# Designing a minibinder against methyltransferase-like protein 9

Target, methyltransferase-like protein 9 from Panheteroptera (possibly a single domain): MAEVDTWFKRQYDMISCLNVLDRCDKPVSLLRQIKAALKPNAKAIIAIVLPFKPYVETGTKDNKPSEELPITGKYFEDQVTSVIEDVLEVEGFKVEAWTRLPYLCQGDLNQAYYWLHDAVFVVSLNKSLGQ

Starting binder, an 87-residue minibinder: MRIRLEVIDFGGSELILDKTVSSKEELEKEFEKLIKRFEGRGDAMKELLKIVMKFILEFIKENPEAEEFDFMILNNPNRGGHRFRHQ

Modelled complex:
């Protein structure tokens, strides 16, 4: 009861979720928390590094998340389509726009930097909420 | 209008803006200050924050009757690092 994380009990005009879903133990649950925390006319910005390679440090013994996003596809754009159709729309979001954002990421202690490629999605709640 | 902006990352939760602004120009100046606070985390974080702040400004423009806005950033700037803390 008092130990439940409650950030999603507030309602937000916009929620950004930046490079979390591939490092999150329960990414489906997180998406549902985002959905629950959006005001009716709100938007979310979701940035996901592609190719999708989920990894959690404290997950299962093989560093797999407890929930899997069903992202498929060989190339970046195929995975973008899969994120839209198999993840975001399934969870009740409407994708209004997306773009690719390549950026330089600070590396680990043994490497200086490497490039990541984000797919950045702007989403709203699907009108099916009226059901 | 009152603007409230919160960030959650692996280091915890922070309220990074809670201010009444009288104009779009004033809000843009506040966003410039916030972007500068994150410059030490590399150019990638800066570019993502610029995109987010552009969409916040557009959302405010589209909702001129609103007196208050609440925004949340869930962030993992270290992709090789920690999962989101609660679920």
């Amino acid at each position: 009861m008092a130990e439940v994380d409650t950030w999603f009990k507030r309602q937000y005009d916009m929620i950004s979720c930046l490079n979390v879903l591939d490092r999150c133990d329960k990414p489906v649950s997180l998406l549902r928390q985002i959905k629950a925390a959006l005001k009716p006319n709100a938007k979310a910005i979701i940035a996901i590094v592609l190719p999708f390679k989920p990894y959690v440090e404290t997950g299962t013994k093989d560093n797999k998340p407890s929930e899997e996003l069903p992202i498929t596809g060989k190339y970046f754009e195929d995975q973008v389509t899969s994120v839209i159709e198999d993840v975001l729309e399934v969870e009740g979001f409407k994708v209004e726009a997306w773009t690719r954002l390549p950026y330089l990421c600070q590396g680990d202690l043994n490497q200086a930097y490497y490039w990541l490629h984000d797919a950045v999605f702007v989403v709203s709640l699907n009108k099916s909420l009226g059901q | 209008m009152r603007i409230r902006l919160e960030v959650i990352d692996f280091g915890g939760s922070e309220l990074i803006l809670d201010k009444t602004v009288s104009s779009k120009e004033e809000l843009e100046k506040e966003f410039e200050k916030l972007i500068k606070r994150f410059e030490g985390r590399g150019d990638a974080m800066k570019e993502l924050l610029k995109i987010v702040m552009k969409f916040i400004l557009e959302f405010i423009k589209e909702n001129p009757e609103a007196e208050e806005f609440d925004f949340m950033i869930l962030n993992n700037p270290n992709r090789g690092g920690h999962r989101f803390r609660h679920q």

The site centres on an exposed target strand. The binder's third strand pairs with it through backbone hydrogen bonds to target Asp13, Met14, Ser16 and Leu18, while binder Met72 and Leu74 pack against target Trp7 and Ile15. The binder's second helix covers a hydrophobic face that includes target Met14, Ile45, Leu101 and Val122, and a binder loop reaches target Asp22 and Arg23.

All structures and binding effects here are computed rather than measured, and may be mistaken. Each design makes replacements in the parent sequence, the best binder so far, and these carry forward only if the design outranks it.

## Design 1

Problem: True or false: p.Ala44Val with p.Phe84Val strengthens binding to the target.

Solution: False; predicted binding is essentially unchanged. On the binder's helix, Val44 packs against target Leu116, whereas alanine met Tyr103. Binder loop residue 84 loses only a glancing touch on target Arg23, so little seems to be gained or given up.

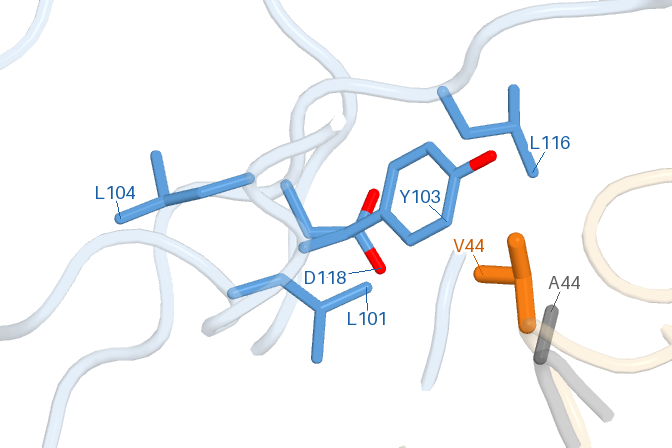
p.Ala44Val near target Tyr103 and Leu116, with the old side chain gray, the new one orange and target residues blue. Throughout, dashed lines are the polar contacts of just the one model drawn; the text counts only contacts that most of the models share.

## Design 2

Problem: How does binding shift, if at all, with p.Phe59Tyr and p.Arg79Thr?

Solution: It shows no real shift in the prediction, although the binder moves. The hydroxyl of binder Tyr59 allows a hydrogen bond to target Asp13, but packing on Met14 goes. Short Thr79 rests on target Asn19, giving up arginine's salt bridge to Asp22 and its packing on Arg23, Val49 and Leu116. Gains and losses may cancel.

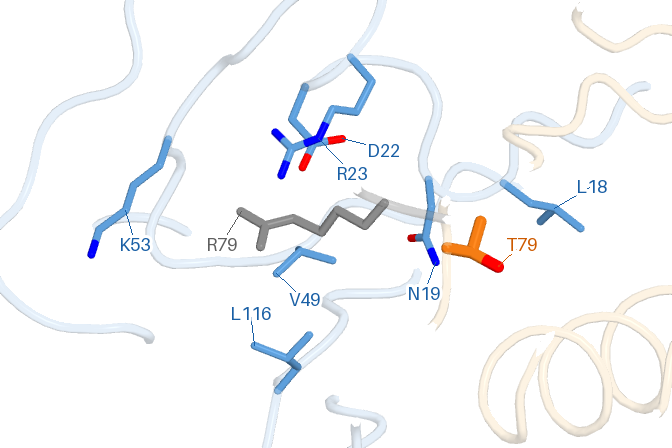
p.Arg79Thr with target Asn19, Asp22, Arg23 and Val49.

## Design 3

Problem: Is there any binding benefit from p.Leu74Ile with p.Phe84Leu?

Solution: Neither benefit nor harm is predicted. Binder Ile74 keeps the strand pairing and the packing on target Trp7, Ile15 and Ile34, losing Cys17. Either aliphatic shape apparently fits here. Binder Leu84 has no lasting contact, but phenylalanine had very little.

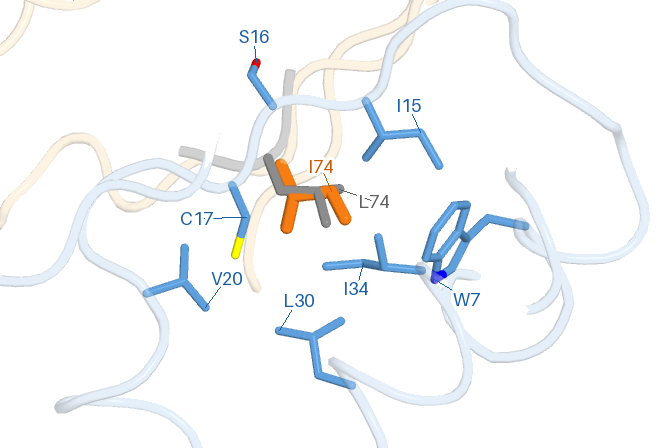
p.Leu74Ile among target Trp7, Ile15, Cys17 and Ile34.

## Design 4

Problem: Is binding preserved, improved or reduced following p.Leu74Ile and p.Arg79Tyr?

Solution: Preserved, according to the model. Binder Ile74 keeps leucine's partners and adds target Val20, which binder Asn76 releases. Tyr79 retains arginine's packing, adds target Asn19 and exchanges the Asp22 salt bridge for a hydrogen bond. Removing a positive charge beside target Arg23 may compensate for that exchange.

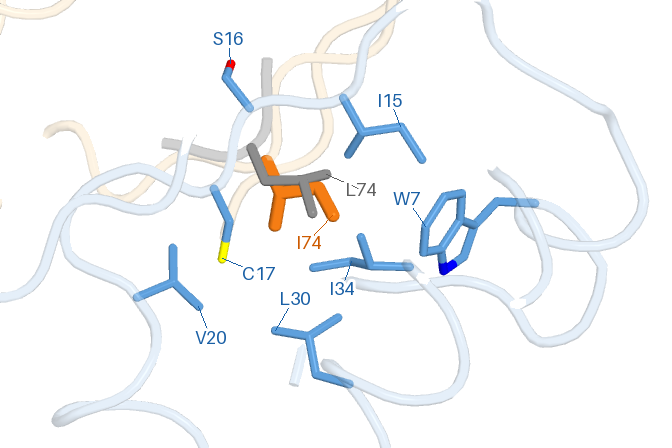
p.Leu74Ile with target Trp7, Cys17, Val20 and Ile34.

## Design 5

Problem: Summarise the binding consequence of p.Phe55Leu with p.Phe71Tyr.

Solution: Predicted binding is about the same. The smaller binder Leu55 keeps target Met14 but loses Ile45 and Val122. Binder Tyr71 leaves target Asp13, adds packing on Ile15 and Ser16, and hydrogen-bonds to Ser16. As the binder repositions, its Leu48 moves from target Leu101 to Ser16 and Ile45, perhaps making up for the missing ring.

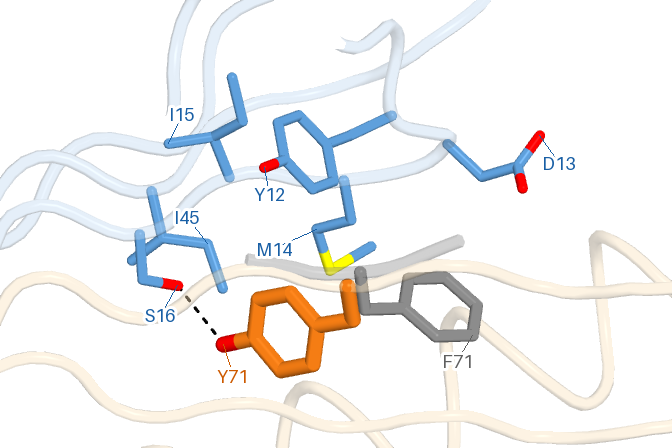
p.Phe71Tyr beside target Met14, Ile15 and Ser16.

## Design 6

Problem: Would p.Ile51Met, p.Phe55Tyr and p.Ile73Tyr make the binder bind any differently from the parent sequence?

Solution: Yes, more weakly in the prediction. Binder Met51 trades target Leu101 for Val120, while Tyr55 and Tyr73 keep their predecessors' partners. However, the binder shifts, and its Leu74 and Asn76 lose their backbone bonds to target Leu18. Added bulk may pry the strands apart, though no single replacement can be blamed.

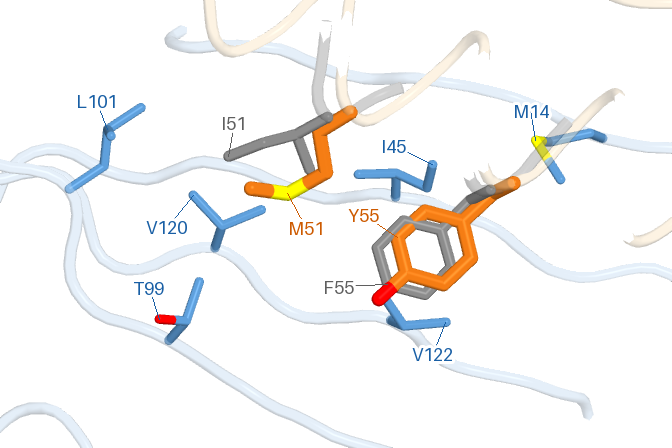
p.Phe55Tyr and p.Ile51Met with target Met14, Ile45, Leu101 and Val120.

## Design 7

Problem: True or false: p.Ala44Ser with p.Glu47Asp strengthens binding.

Solution: False; modelled binding hardly changes. Binder Ser44 packs on target Tyr103 as alanine did, and Asp47 settles against target Leu101, which glutamate only brushed. Neither forms a polar bond to the target, which may explain the lack of effect.

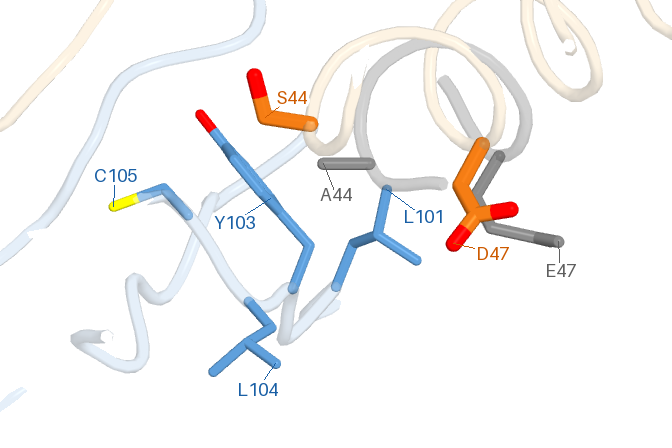
p.Ala44Ser and p.Glu47Asp near target Leu101 and Tyr103.

## Design 8

Problem: Can you say whether binding shifts with p.Ala44Val and p.Arg79Glu?

Solution: It is expected to stay about level. Binder Val44 remains on target Tyr103. Glu79 loses arginine's contacts and lies near the like-charged target Glu57. Binder Arg83 takes over the salt bridge to target Asp22 and the packing on Arg23, suggesting that the loop can rearrange to absorb a charge reversal.

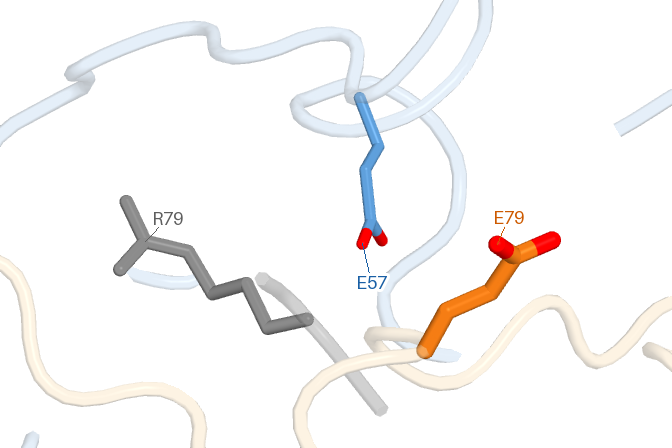
p.Arg79Glu and target Glu57, with the old binder laid onto the new pose.

## Design 9

Problem: Does binding benefit from p.Leu48Val with p.His86Tyr?

Solution: No, the pair is a predicted liability. Binder Val48 contacts target Leu18 and Ile45 instead of Leu101. The binder shifts, its Ala44 leaving target Tyr103 and its Val52 leaving Ser16. Binder residue 86 has no stable contact before or after, so the shorter side chain at 48 is the likelier cause, though it is not tested alone.

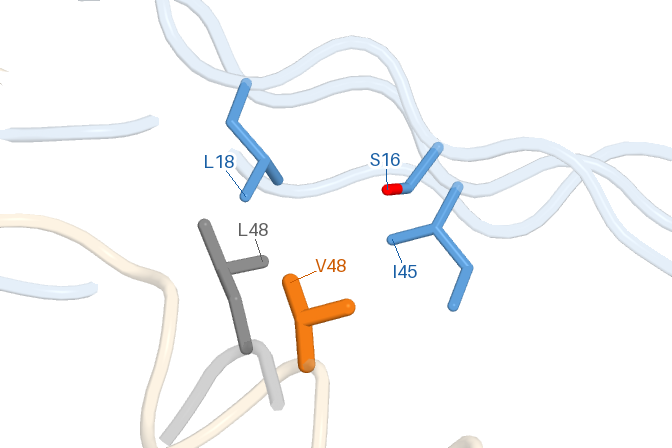
p.Leu48Val with target Ser16, Leu18 and Ile45, the old binder laid onto the new pose.

## Design 10

Problem: Do p.Phe69Tyr and p.Arg79Trp preserve, improve or reduce binding?

Solution: They preserve predicted binding. Binder Tyr69 only grazes target Asp13, where phenylalanine packed. Trp79 gives up the salt bridge but hydrogen-bonds to the backbone of target Leu18 and Asn19 and packs on Asn19, Val20 and Arg23. This loop position appears to accept very different chemistries.

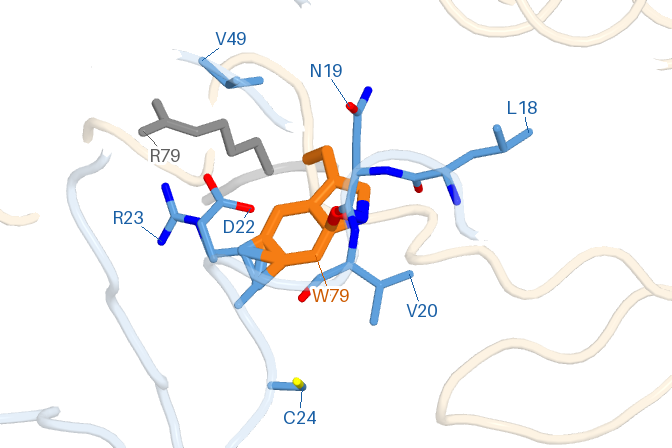
p.Arg79Trp with target Leu18, Asn19, Val20 and Arg23.

## Design 11

Problem: Summarise what p.Leu48Tyr, p.Phe55Trp and p.Met72Arg do to binding.

Solution: Predicted binding is reduced, despite new contacts. Binder Tyr48 packs more widely and hydrogen-bonds to target Asn19 and Asp118, and Trp55 adds target Val120. Binder Arg72 hydrogen-bonds to target Tyr12 but loses Ile15, while binder Leu74 loses Ile15 and Ile34. A charge in this hydrophobic cluster may be costly, as may the larger rings; their effects cannot be separated.

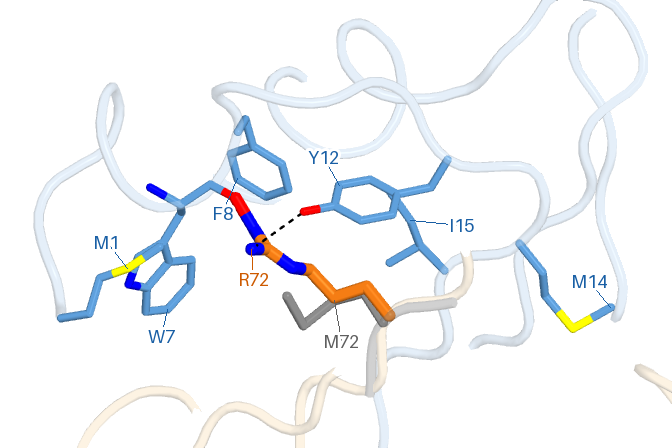
p.Met72Arg beside target Trp7, Tyr12 and Ile15.

## Design 12

Problem: Would p.Arg4Pro, p.Phe59Ile and p.Glu62Ala change binding relative to the parent sequence?

Solution: Yes, it is computed to weaken, and the binder shifts. Binder Pro4 loses arginine's contact with target Arg10, along with their charge repulsion. Binder Ile59 keeps target Met14 but loses Asp13, and residue 62 stays out of contact. Proline, lacking a backbone NH, may disturb the binder's first strand, or the lost ring at 59 may matter.

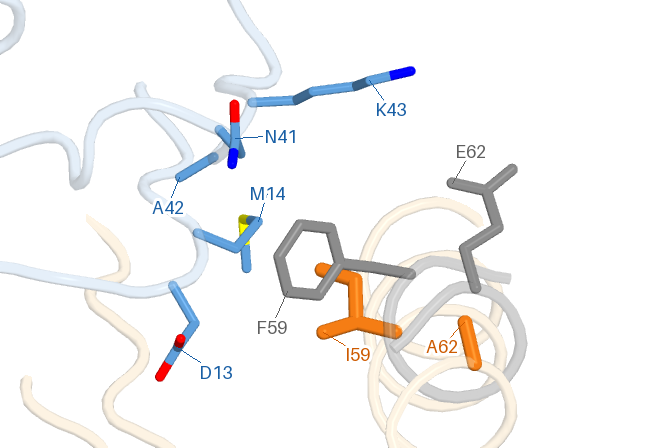
p.Phe59Ile and p.Glu62Ala with target Asp13, Met14 and Lys43.

## Design 13

Problem: True or false: p.Ala44Val with p.Gly80Ile strengthens binding.

Solution: True, predicted binding improves, and this design becomes the parent sequence. Binder Val44 stays on target Tyr103. Ile80 lightly touches target Arg23 and Leu116, where glycine made no stable contact, and binder Phe10 gains packing on target Arg23 and Cys24. Val44 brought no gain in designs 1 and 8, which points to Ile80 or the combination. Replacing flexible glycine may steady the loop.

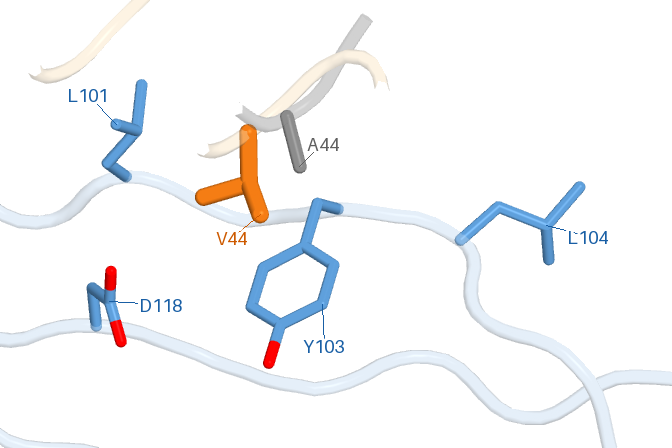
p.Ala44Val near target Leu101 and Tyr103.

## Design 14

Problem: Which way does binding shift, if at all, with p.Phe59Tyr, p.Phe69Arg and p.Asn75Met?

Solution: It shifts upward in the prediction, and these replacements join the parent sequence. Binder Tyr59 again exchanges packing on target Met14 for a hydrogen bond to Asp13. Binder Arg69 only skims target Asp13, though its charge suits that acid, and Met75 brushes target Leu18 and Val20 as asparagine did. Binder Met45 gains target Leu18 as Ile73 loosens from it. Tyr59 also appeared in design 2 without a gain, and the contacts do not single out a cause.

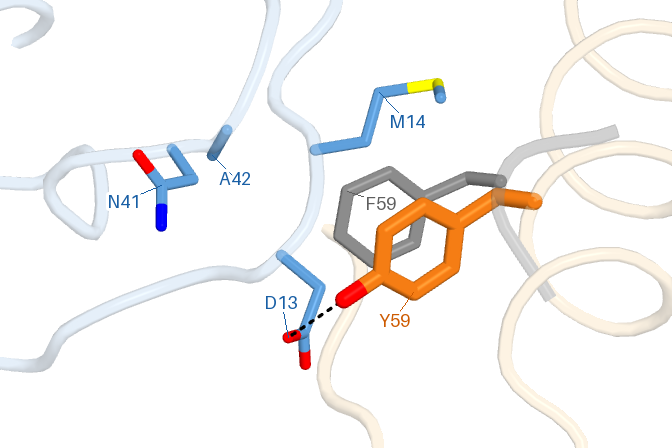
p.Phe59Tyr beside target Asp13 and Met14.

## Design 15

Problem: Is any binding benefit gained from p.Asn63Arg with p.Arg83Tyr?

Solution: None is predicted, and no harm either. Binder Arg63 just reaches target Asn41, where asparagine had no lasting contact. Binder Tyr83 trades a salt bridge with target Glu57 for packing on Arg23, Val49 and Leu116, apparently an even exchange.

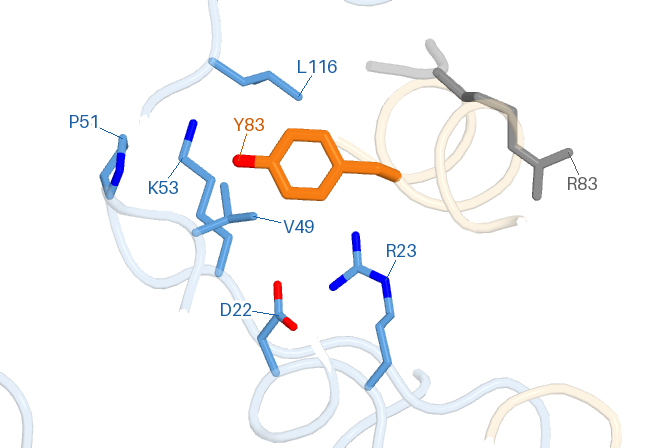
p.Arg83Tyr with target Arg23, Val49 and Leu116, the old binder laid onto the new pose.

## Design 16

Problem: Is binding preserved, improved or reduced after p.Glu68Gly, p.Asp70Arg and p.Arg83Tyr?

Solution: It is modelled as preserved. Binder residue 68 remains marginal, and Tyr83 swaps target Glu57 for Leu116. Binder Arg70 replaces a salt bridge to target Arg10 with like-charge proximity, but relieves the repulsion with Asp13 and keeps the backbone bonds to it. With both charges nearby, either sign may be a compromise.

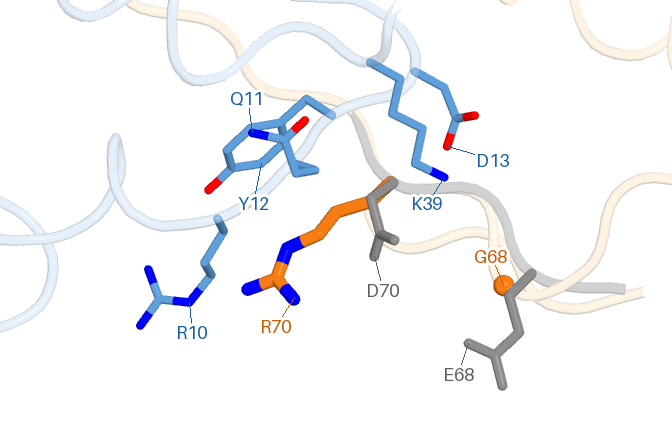
p.Asp70Arg and p.Glu68Gly with target Arg10, Asp13 and Lys39.

## Design 17

Problem: Summarise the effect on binding of p.Asp70Arg with p.Arg83Tyr.

Solution: Predicted binding is essentially unaltered. Binder Arg70 again keeps the backbone pairing and packs on target Arg10 and Tyr12, while Tyr83 leaves target Glu57 for Arg23, Val49 and Leu116. This design differs from design 16 only in retaining binder Glu68, so that side chain seems to matter little.

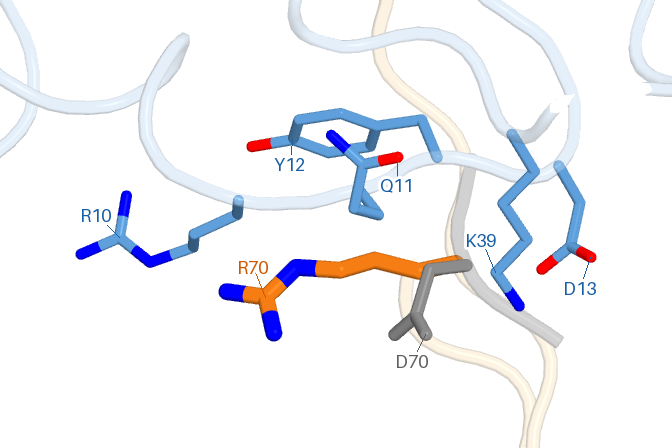
p.Asp70Arg among target Arg10, Tyr12 and Asp13.

## Design 18

Problem: Would p.Leu49Gln, p.Ile73Leu and p.Arg85Glu leave binding any different from that of the parent sequence?

Solution: Yes, it is predicted to be weaker. Binder Glu85 loses arginine's hydrogen bond and packing with target Tyr55 and its salt bridge to Glu57, an acid that would repel glutamate. Binder Gln49 still grazes target Leu18, while Leu73 keeps only a light touch on Ser16. The binder shifts and its Asn76 loses the backbone bond to target Leu18. The charge reversal is a plausible cause, but the other replacements could disturb the binder's own packing.

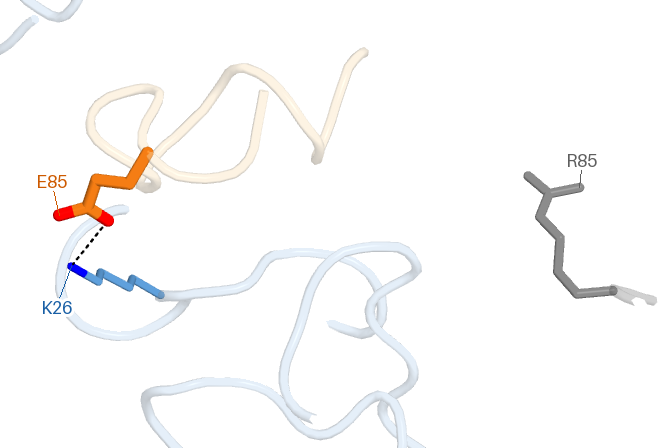
p.Arg85Glu and target Lys26, with the old binder laid onto the new pose.

## What this target wants from a binder

The best overall is design 14, which carries p.Ala44Val, p.Phe59Tyr, p.Phe69Arg, p.Asn75Met and p.Gly80Ile. It is predicted to bind better than the starting binder, with a confidently modelled interface.

Final sequence: MRIRLEVIDFGGSELILDKTVSSKEELEKEFEKLIKRFEGRGDVMKELLKIVMKFILEYIKENPEAEERDFMILMNPNRIGHRFRHQ

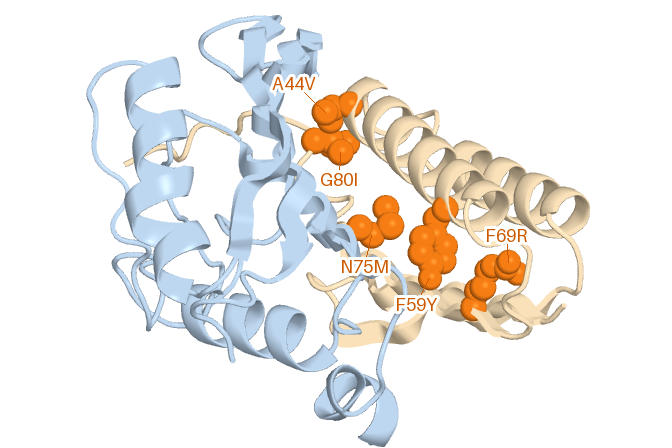
The final complex, with the target pale blue, the binder pale orange and side chains that differ from the start as orange spheres.

The predictions favor a binder strand, residues 70 to 76, paired with the target from Asp13 to Leu18. Its side chains should be hydrophobic where they meet target Trp7: methionine at binder position 72, and leucine or isoleucine at 74. Position 70 accepts either charge.

On the binder's helix, they favor leucine at 48, valine at 52 and phenylalanine at 55 against the hydrophobic face, with a small residue at 44 and tyrosine at 59 facing target Asp13. In the binder's loop, positions 79 and 83 are permissive, while the best design has isoleucine at 80 and keeps Arg85 against target Tyr55 and Glu57.

The warnings all come from combined replacements, so they are tentative. The predictions disfavor resizing binder Leu48, enlarging Phe55, altering Ile73, charging position 72, placing proline in the first strand and making position 85 acidic. Above all, they favor keeping the backbone pairing with target Leu18 and the hydrophobic packing around the strand, since new contacts elsewhere do not reliably make up for their loss.